# Mutating a helical minibinder against a Lachnospiraceae acetyltransferase

The starting design is a 63-residue, three-helix minibinder whose second and third helices lie across the strands of its target, a Lachnospiraceae acetyltransferase of the isoleucine patch superfamily. Nothing here was measured: all structures and binding effects are computational predictions.

Target sequence: MINTIKQILLKNHKLSLVFAYFYTHLFGLNRMKGKNRNQIHLKNCFMKNSQIKIKGRNNKIFADNQCVLSRCKINITGDNNKIFIGSRVSAVDCEIHIEDNNNLVWIGMGTHISGRTHLACMEGSKITIGERCLFSSDIVFRTGDSHSILDLQGKRINQSKDIRIEDHVWIGNKTIVTKGAKIAQDSIAATGAIVTEKFDEPNVILGGIPAKVIKRGINWDERRI

Starting binder sequence: MSDRFRTDEDLLAYVRRRYREEGLEPTPEEQLFALIKRHAQAGNDRAAERYVDQLEARFRASA

The two are predicted to dock like this:
Amino acid sequence: MINTIKQILLKNHKLSLVFAYFYTHLFGLNRMKGKNRNQIHLKNCFMKNSQIKIKGRNNKIFADNQCVLSRCKINITGDNNKIFIGSRVSAVDCEIHIEDNNNLVWIGMGTHISGRTHLACMEGSKITIGERCLFSSDIVFRTGDSHSILDLQGKRINQSKDIRIEDHVWIGNKTIVTKGAKIAQDSIAATGAIVTEKFDEPNVILGGIPAKVIKRGINWDERRI
Amino acid sequence: MSDRFRTDEDLLAYVRRRYREEGLEPTPEEQLFALIKRHAQAGNDRAAERYVDQLEARFRASA
């Protein structure tokens, strides 16, 4: 089965999309629960050994053309949450975990996730990941803390906040991105960085704990040129 | 375990290389994806929802 898929993709990429559709729904060993009260729209996607589990209503998942997802998990507990996966997104061992209502996860076209990535989105927040990003592995995004931090008057001070990754961002291995963070276009989060704040300047390398700008005026290419 | 995981990684590496070599062409739905993102990031949830409805209609029509 896997060798047949590789051979089809090697020989005629565009024609294999019809085969990938039937594979995803019949032969990909995928499990999808909660479809009755929710909408799952997959358009010519190759999905393999993956799970979609939804506890709630009015949740919507859109995956555009030519996505390839292997060993991925989507877990939603709540209502009115949305996931958008742009065309030609490819991922292995990626988990999208949504709790509460009115959350959004958006992944732009051509983004690649290399493995063991966890995107946690909660309390009506948003994770938006731009186009043509490259994620290594062992990556964690969290928009919230799950529990309350109170000031001395008992008022909660740690509400969830959005995470924004702009286009063409390279996220290095073992990076953690926490609520309120932003990484601008063409930038890199170096291996092991913990990104906790907004970085509006494009074309930078972020590194360290907490992450700071460690180099400016750069770009990057996934090819070894 | 090991051989299966290596095979999946090889498949995704091949797919990524092919997509890079072919270039990315926007689908008709990509404009709606972009509008949804822009309005959601700006907190305009009603506007974002209207574009989600249009996107849903397009996915149903192309099924």
């Amino acid at each position: 089965m896997i060798n047949t898929i590789k051979q089809i993709l090697l020989k005629n990429h565009k024609l294999s999309l019809v085969f990938a559709y039937f594979y995803t729904h019949l032969f990909g060993l995928n499990r999808m629960k909660g479809k009755n009260r929710n909408q799952i729209h997959l358009k010519n996607c190759f999905m393999k050994n993956s799970q979609i589990k939804i506890k709630g209503r009015n949740n919507k998942i859109f995956a555009d053309n030519q996505c390839v997802l292997s060993r991925c998990k989507i877990n939603i507990t709540g209502d009115n949450n949305k996931i958008f996966i742009g065309s030609r997104v490819s991922a292995v061992d990626c988990e999208i975990h949504i709790e509460d209502n009115n959350n959004l996860v958006w992944i732009g076209m051509g983004t690649h996730i290399s493995g063991r990535t966890h995107l946690a989105c909660m309390e009506g927040s948003k994770i938006t990941i731009g186009e043509r990003c490259l994620f290594s592995s062992d990556i964690v995004f969290r928009t919230g803390d799950s529990h309350s931090i109170l000031d001395l008057q008992g008022k909660r001070i740690n509400q969830s906040k959005d995470i924004r990754i702009e286009d063409h961002v390279w996220i290095g291995n073992k990076t953690i991105v926490t609520k309120g963070a932003k990484i601008a276009q063409d930038s890199i989060a170096a291996t092991g960085a913990i990104v906790t704040e907004k970085f509006d300047e494009p074309n930078v390398i972020l590194g360290g704990i907490p992450a700071k700008v460690i180099k400016r005026g750069i770009n990057w290419d996934e090819r070894r040129i | 375990m090991s051989d299966r995981f290596r095979t999946d990684e090889d498949l995704l590496a091949y797919v990524r290389r092919r997509y890079r070599e072919e270039g990315l062409e926007p689908t008709p739905e990509e404009q709606l994806f972009a509008l949804i993102k822009r309005h959601a990031q700006a907190g305009n949830d009603r506007a974002a929802e209207r574009y989600v409805d249009q996107l849903e209609a397009r996915f149903r029509a192309s099924a």

The binder's Phe33, Ile36, Val52, Leu55 and Phe59 cover an aromatic patch formed by target Phe62, Phe84 and Trp106. Beside it, binder Glu49, Asp53 and Glu56 form salt bridges with target lysines. Each round mutates the parent, meaning the best design so far.

## Round 1: phenylalanine 5 to tryptophan, tyrosine 19 to histidine

Binder Phe5, in a loop, grazes target Arg71, while Tyr19 in helix 1 just reaches target Gln66 and Arg88. For binding to the target, this pair is predicted to be strongly detrimental. No reliable pose emerges, and such light contacts do not explain the loss.

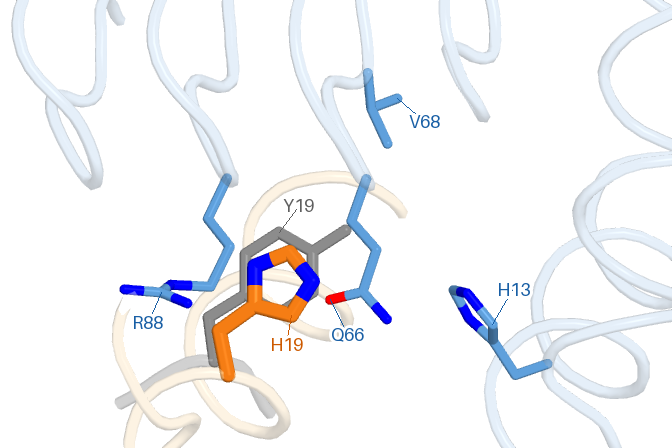
Tyrosine 19 to histidine near target His13, Gln66, Val68 and Arg88, with the old side chain gray, the new one orange and target residues blue. Dashes in these pictures mark polar contacts in a single prediction; the text counts only contacts that most of the models share.

## Round 2: glutamate 30 to leucine, phenylalanine 59 to leucine

Glu30 in helix 2 hydrogen-bonds to target Ser87, and Phe59 in helix 3 rests against target His41, Lys43 and Phe62 through Asp64. Here's what the two leucines do to this binder: they sharply lower predicted affinity. The placement becomes uncertain, perhaps because leucine offers neither a hydrogen-bonding side chain nor a broad ring.

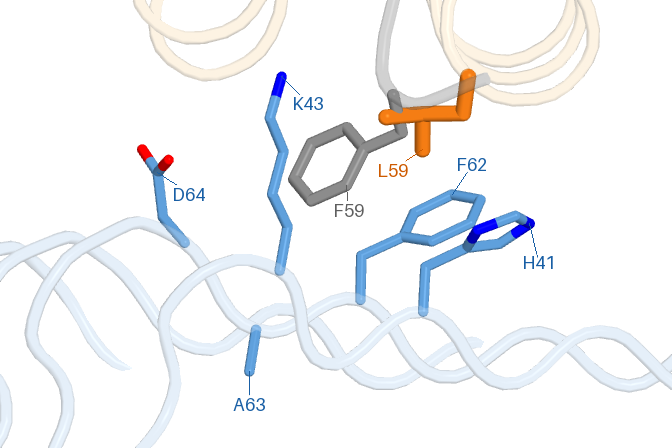
Phenylalanine 59 to leucine, with target His41, Lys43 and Phe62.

## Round 3: arginine 4 to aspartate, lysine 37 to valine

Loop residue Arg4 brushes target Asn49, and Lys37 in helix 2 lies along target Trp106 and Thr128. Predicted binding with these mutations worsens greatly, leaving no dependable pose. Valine is shorter than lysine and less suited to helices, which may contribute.

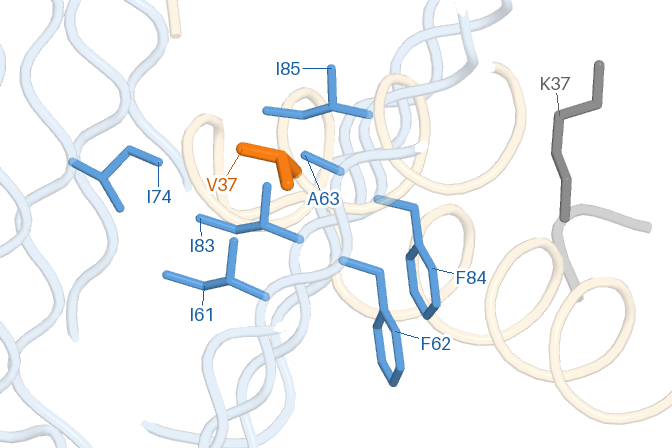
Lysine 37 to valine, overlaid on the parent's pose, with target Phe62, Phe84 and Ile85.

## Round 4: leucine 24 to glutamine, phenylalanine 33 to isoleucine

Loop residue Leu24 touches target Arg88 and Met109. Phe33 in helix 2 sits against target Phe84, Ile85, Gly86 and Trp106, with a backbone hydrogen bond to the last. For binding, the pair is computed to be highly detrimental. The binder finds no convincing position, plausibly because isoleucine cannot fill the ring's space.

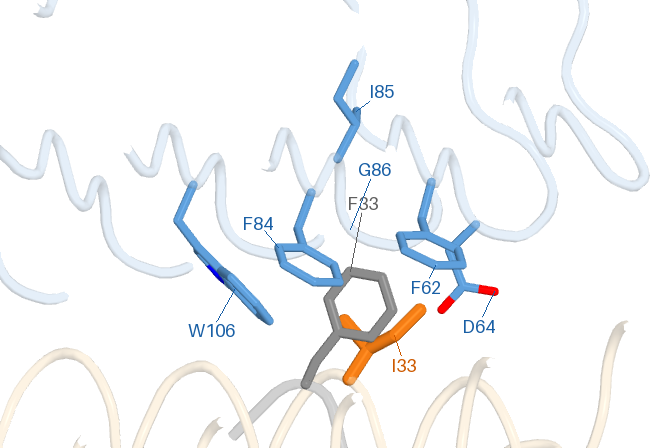
Phenylalanine 33 to isoleucine, with target Phe84, Ile85, Gly86 and Trp106.

## Round 5: glutamine 41 to leucine, glutamate 49 to tryptophan

Gln41 in helix 2 hydrogen-bonds to target Thr128 and contacts Arg164, while Glu49 in helix 3 pairs with target Lys60 and Lys82. These mutations lower the binder's expected affinity steeply. No trustworthy complex results, probably because hydrophobic side chains leave those polar partners unsatisfied.

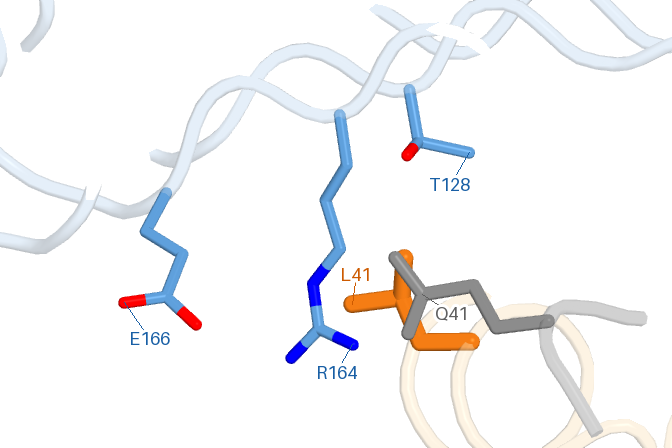
Glutamine 41 to leucine, with target Thr128, Arg164 and Glu166.

## Round 6: arginine 18 to methionine, glycine 23 to methionine

Arg18 in helix 1 skims target Leu10, and loop residue Gly23 has no lasting target contact. Modelled binding with the two methionines worsens severely, and the pose is unresolved. The contacts offer no explanation, though the loop may need glycine's flexibility.

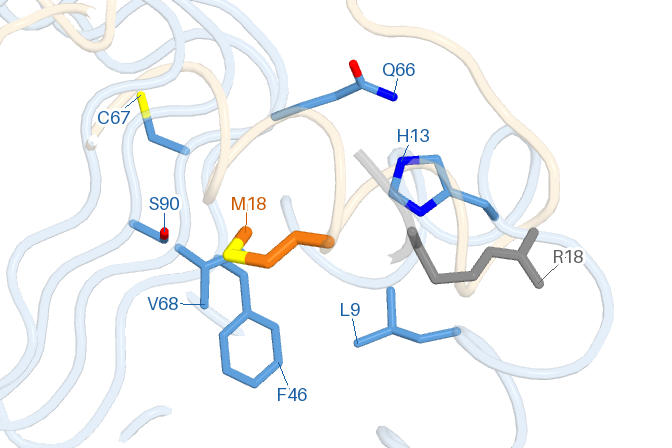
Arginine 18 to methionine, overlaid on the parent's pose, with target Leu9, His13 and Val68.

## Round 7: alanine 40 to aspartate, phenylalanine 59 to tyrosine

Ala40 in helix 2 touches target Lys126, and Phe59 occupies its site beside target His41 and Phe62. For binding to the target, the pair is predicted to be roughly neutral, so the starting design remains the parent.

Asp40 forms a salt bridge with target Lys126, and Tyr59 hydrogen-bonds to target Asp64. However, the pose shifts, and binder Phe33 and Gln41 each lose a hydrogen bond, which may cancel the gains.

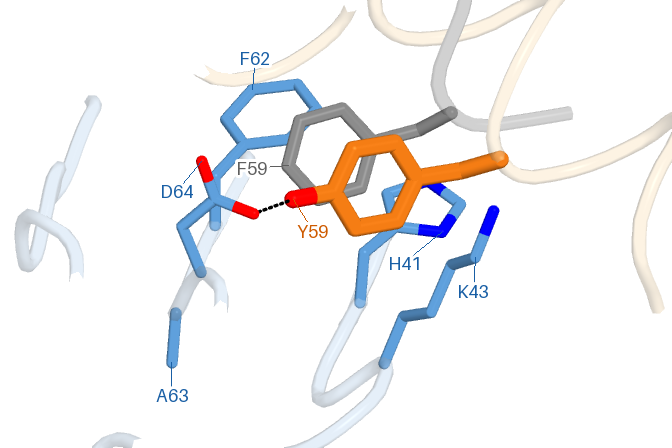
Phenylalanine 59 to tyrosine, with target His41, Phe62 and Asp64.

## Round 8: glutamate 29 to lysine, alanine 47 to glutamate

Glu29 in helix 2 pairs with target Lys43 but also lies near the negatively charged target Asp64. Ala47 in helix 3 makes no persistent target contact. Here's what these mutations do: they raise predicted affinity greatly, and the variant becomes the parent.

In a shifted pose, Lys29 lies against target Asp64 and forms a salt bridge with it, although Lys43 is now a like-charged neighbour and binder Asp53 loses its bridge to target Lys60. Relieving repulsion at Asp64 is a plausible cause. Glu47 stays off the interface but could contribute indirectly.

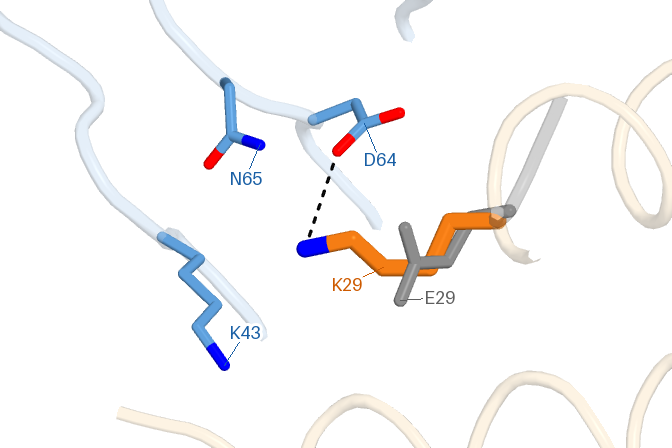
Glutamate 29 to lysine, with target Lys43, Asp64 and Asn65.

## Round 9: tyrosine 14 to leucine, phenylalanine 59 to tyrosine

Tyr14 in helix 1 has no regular target partner, while Phe59 contacts target His41, Lys43, Phe62 and Ala63. Predicted binding with this pair worsens greatly, and the parent stays.

Tyr59 hydrogen-bonds to the backbone of target Ala63, but binder Lys29 loses its packing and Phe33 its backbone hydrogen bond. Phe33 loses that bond in both Tyr59 variants, hinting that the hydroxyl disturbs the fit. Since round 7 tolerates tyrosine, Leu14 or the different background may account for the drop.

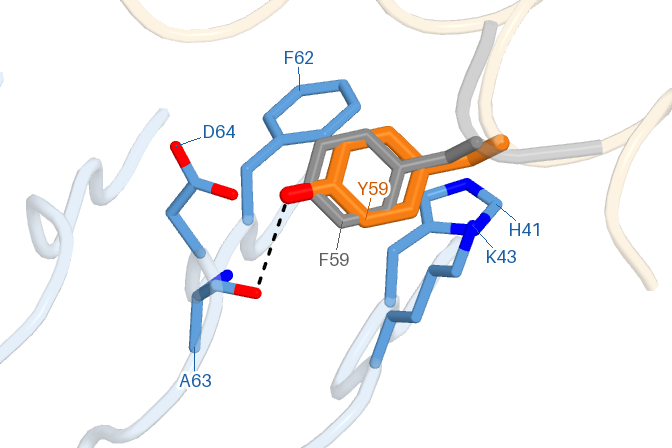
Phenylalanine 59 to tyrosine, with target His41, Phe62 and Ala63.

## Round 10: leucine 24 to arginine, alanine 34 to methionine

Leu24 now only grazes target Arg88 and Met109, and Ala34 in helix 2 scarcely reaches target Trp106. For binding, the pair is predicted to be beneficial, and both mutations join the parent.

Met34 settles against target Trp106, whereas Arg24 sits near the like charge of target Arg88. Methionine's long, flexible chain covering the indole ring seems the likelier source of the gain, though neither mutation is tested alone.

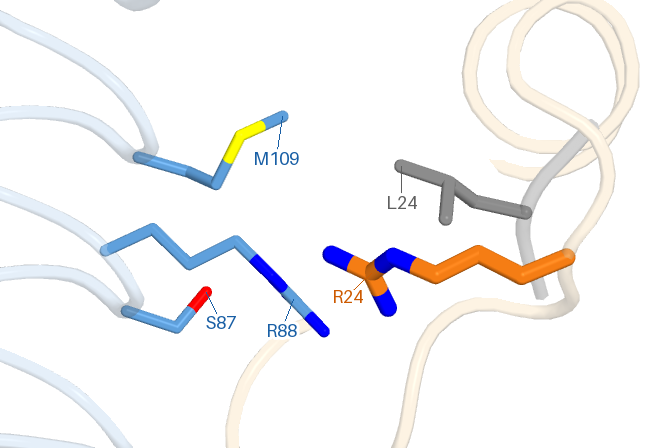
Leucine 24 to arginine, with target Ser87, Arg88 and Met109.

## Round 11: tyrosine 19 to arginine, isoleucine 36 to valine

In this parent, Tyr19 touches target Met109 and hydrogen-bonds to target Glu131, while Ile36 in helix 2 contacts target Phe84. The mutations keep computed affinity about unchanged and are not carried forward.

Arg19 forms a salt bridge with Glu131, and Val36 still reaches Phe84. Binder Arg18 loses its own bridge to Glu131, so one arginine may simply substitute for another.

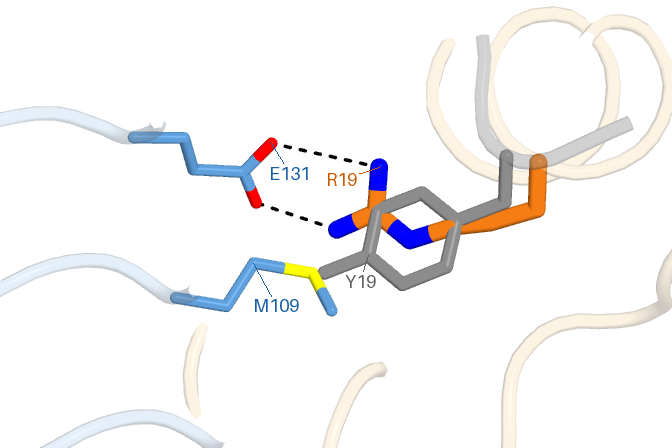
Tyrosine 19 to arginine, with target Met109 and Glu131.

## Round 12: arginine 24 to glutamate, serine 62 to arginine

Arg24 lies near target Arg88, and Ser62, ending helix 3, makes a backbone hydrogen bond to target Lys43. Predicted binding with this pair holds, and the parent is retained.

Glu24 pairs with target Arg88, and binder Lys29 regains a salt bridge to target Asp64 that the parent lacks, but Arg62 only brushes Lys43. The effects may offset each other, or charge at position 24 may matter little.

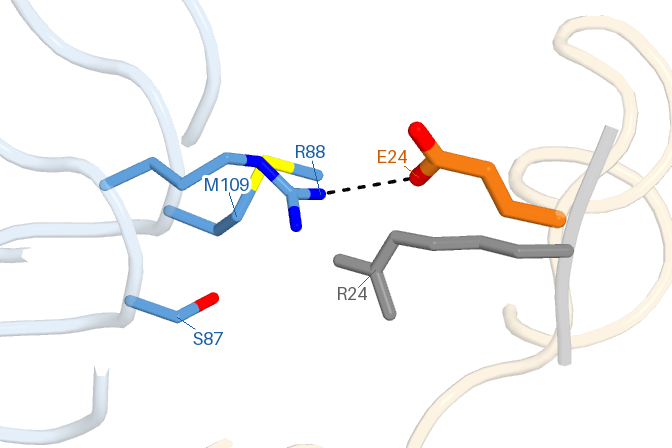
Arginine 24 to glutamate, with target Ser87, Arg88 and Met109.

## Round 13: phenylalanine 33 to leucine, phenylalanine 59 to isoleucine

Phe33 now spans target Phe62, Phe84, Ile85, Gly86 and Trp106, and Phe59 covers target His41, Lys43, Phe62 and Ala63. For binding to the target, removing both rings is expected to be detrimental.

Leu33 keeps only Phe84 and Trp106, and Ile59 only His41 and Phe62. The smaller side chains probably cover these surfaces less completely.

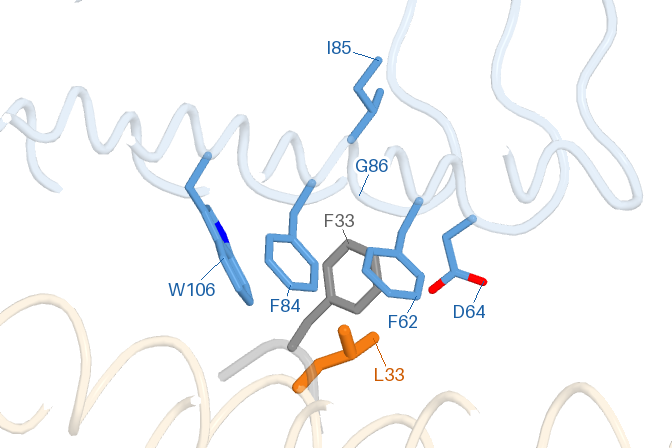
Phenylalanine 33 to leucine, with target Phe62, Phe84 and Trp106.

## Round 14: arginine 18 to serine, phenylalanine 33 to proline

Arg18 pairs with target Glu131, and Phe33 fills the aromatic patch. Here's what these mutations do: they cut modelled affinity drastically.

Ser18 loses touch with the target, and Pro33 contacts only target Trp106. Proline lacks a backbone amide hydrogen, so it may also distort helix 2.

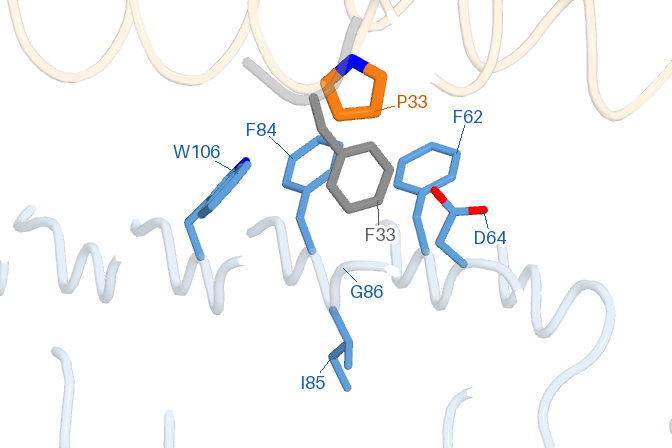
Phenylalanine 33 to proline, with target Phe62, Phe84 and Trp106.

## Round 15: phenylalanine 33 to methionine, glutamate 56 to arginine

Phe33 touches all three rings of the target patch, while Glu56 in helix 3 hydrogen-bonds to target Gln39 and pairs with target Lys60. Predicted binding with these mutations worsens.

Met33 preserves the old contacts except target Phe62. Arg56 keeps the bond to Gln39 but loses the salt bridge. Either loss could be responsible.

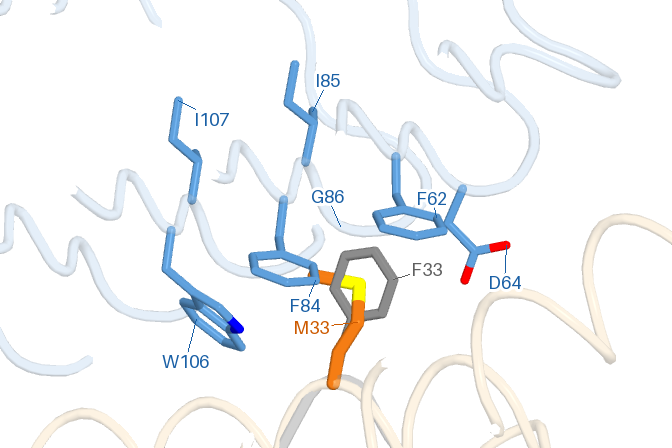
Phenylalanine 33 to methionine, with target Phe62, Phe84, Trp106 and Ile107.

## Round 16: phenylalanine 33 to isoleucine, alanine 63 to serine

Phe33 sits on the target's aromatic patch, whereas the terminal Ala63 hardly meets target Lys43. For binding, the pair is predicted to be strongly detrimental, with no reliable pose. Round 4 ends the same way with a different partner mutation, which points toward the β-branched isoleucine as the cause.

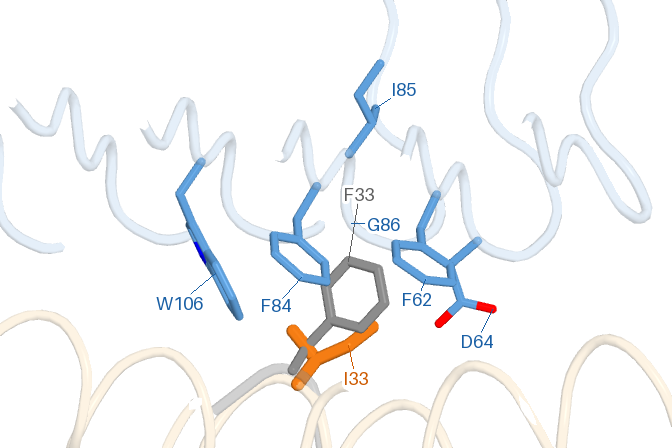
Phenylalanine 33 to isoleucine, with target Phe62, Phe84 and Trp106.

## The final design

The best design comes from round 10 and is predicted to bind far better than the start. It carries leucine 24 to arginine, glutamate 29 to lysine, alanine 34 to methionine and alanine 47 to glutamate, and its interface is modelled with confidence.

Final binder sequence: MSDRFRTDEDLLAYVRRRYREEGREPTPKEQLFMLIKRHAQAGNDREAERYVDQLEARFRASA

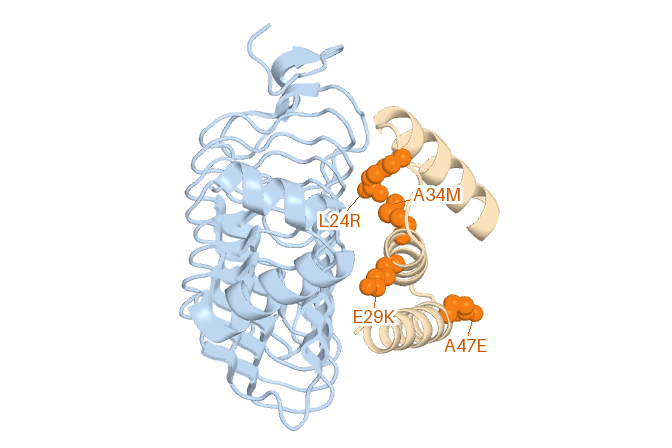
The final complex, with the target pale blue, the binder pale orange and the mutated side chains as orange spheres.

## What this target wants from a binder

The predictions favor a hydrophobic core over target Phe62, Phe84 and Trp106: phenylalanines at binder positions 33 and 59, supported by Met34, Ile36, Val52, Leu55 and the long chain of Lys37. Around it, they favor acids at 49 and 56 facing target Lys60 and Lys82, hydrogen-bonding side chains at 30 and 41 for target Ser87 and Thr128, and lysine at 29 beside target Asp64. Because the mutations come in pairs, each individual preference is an inference.

The predictions argue against replacing Phe33, especially with isoleucine or proline, against aliphatic side chains at 59, and against making the polar rim hydrophobic or reversing the charge at 56. Variants with new salt bridges at 19, 24 or 40 show no net predicted gain, so preserving the core packing takes priority over adding charge pairs at its edge.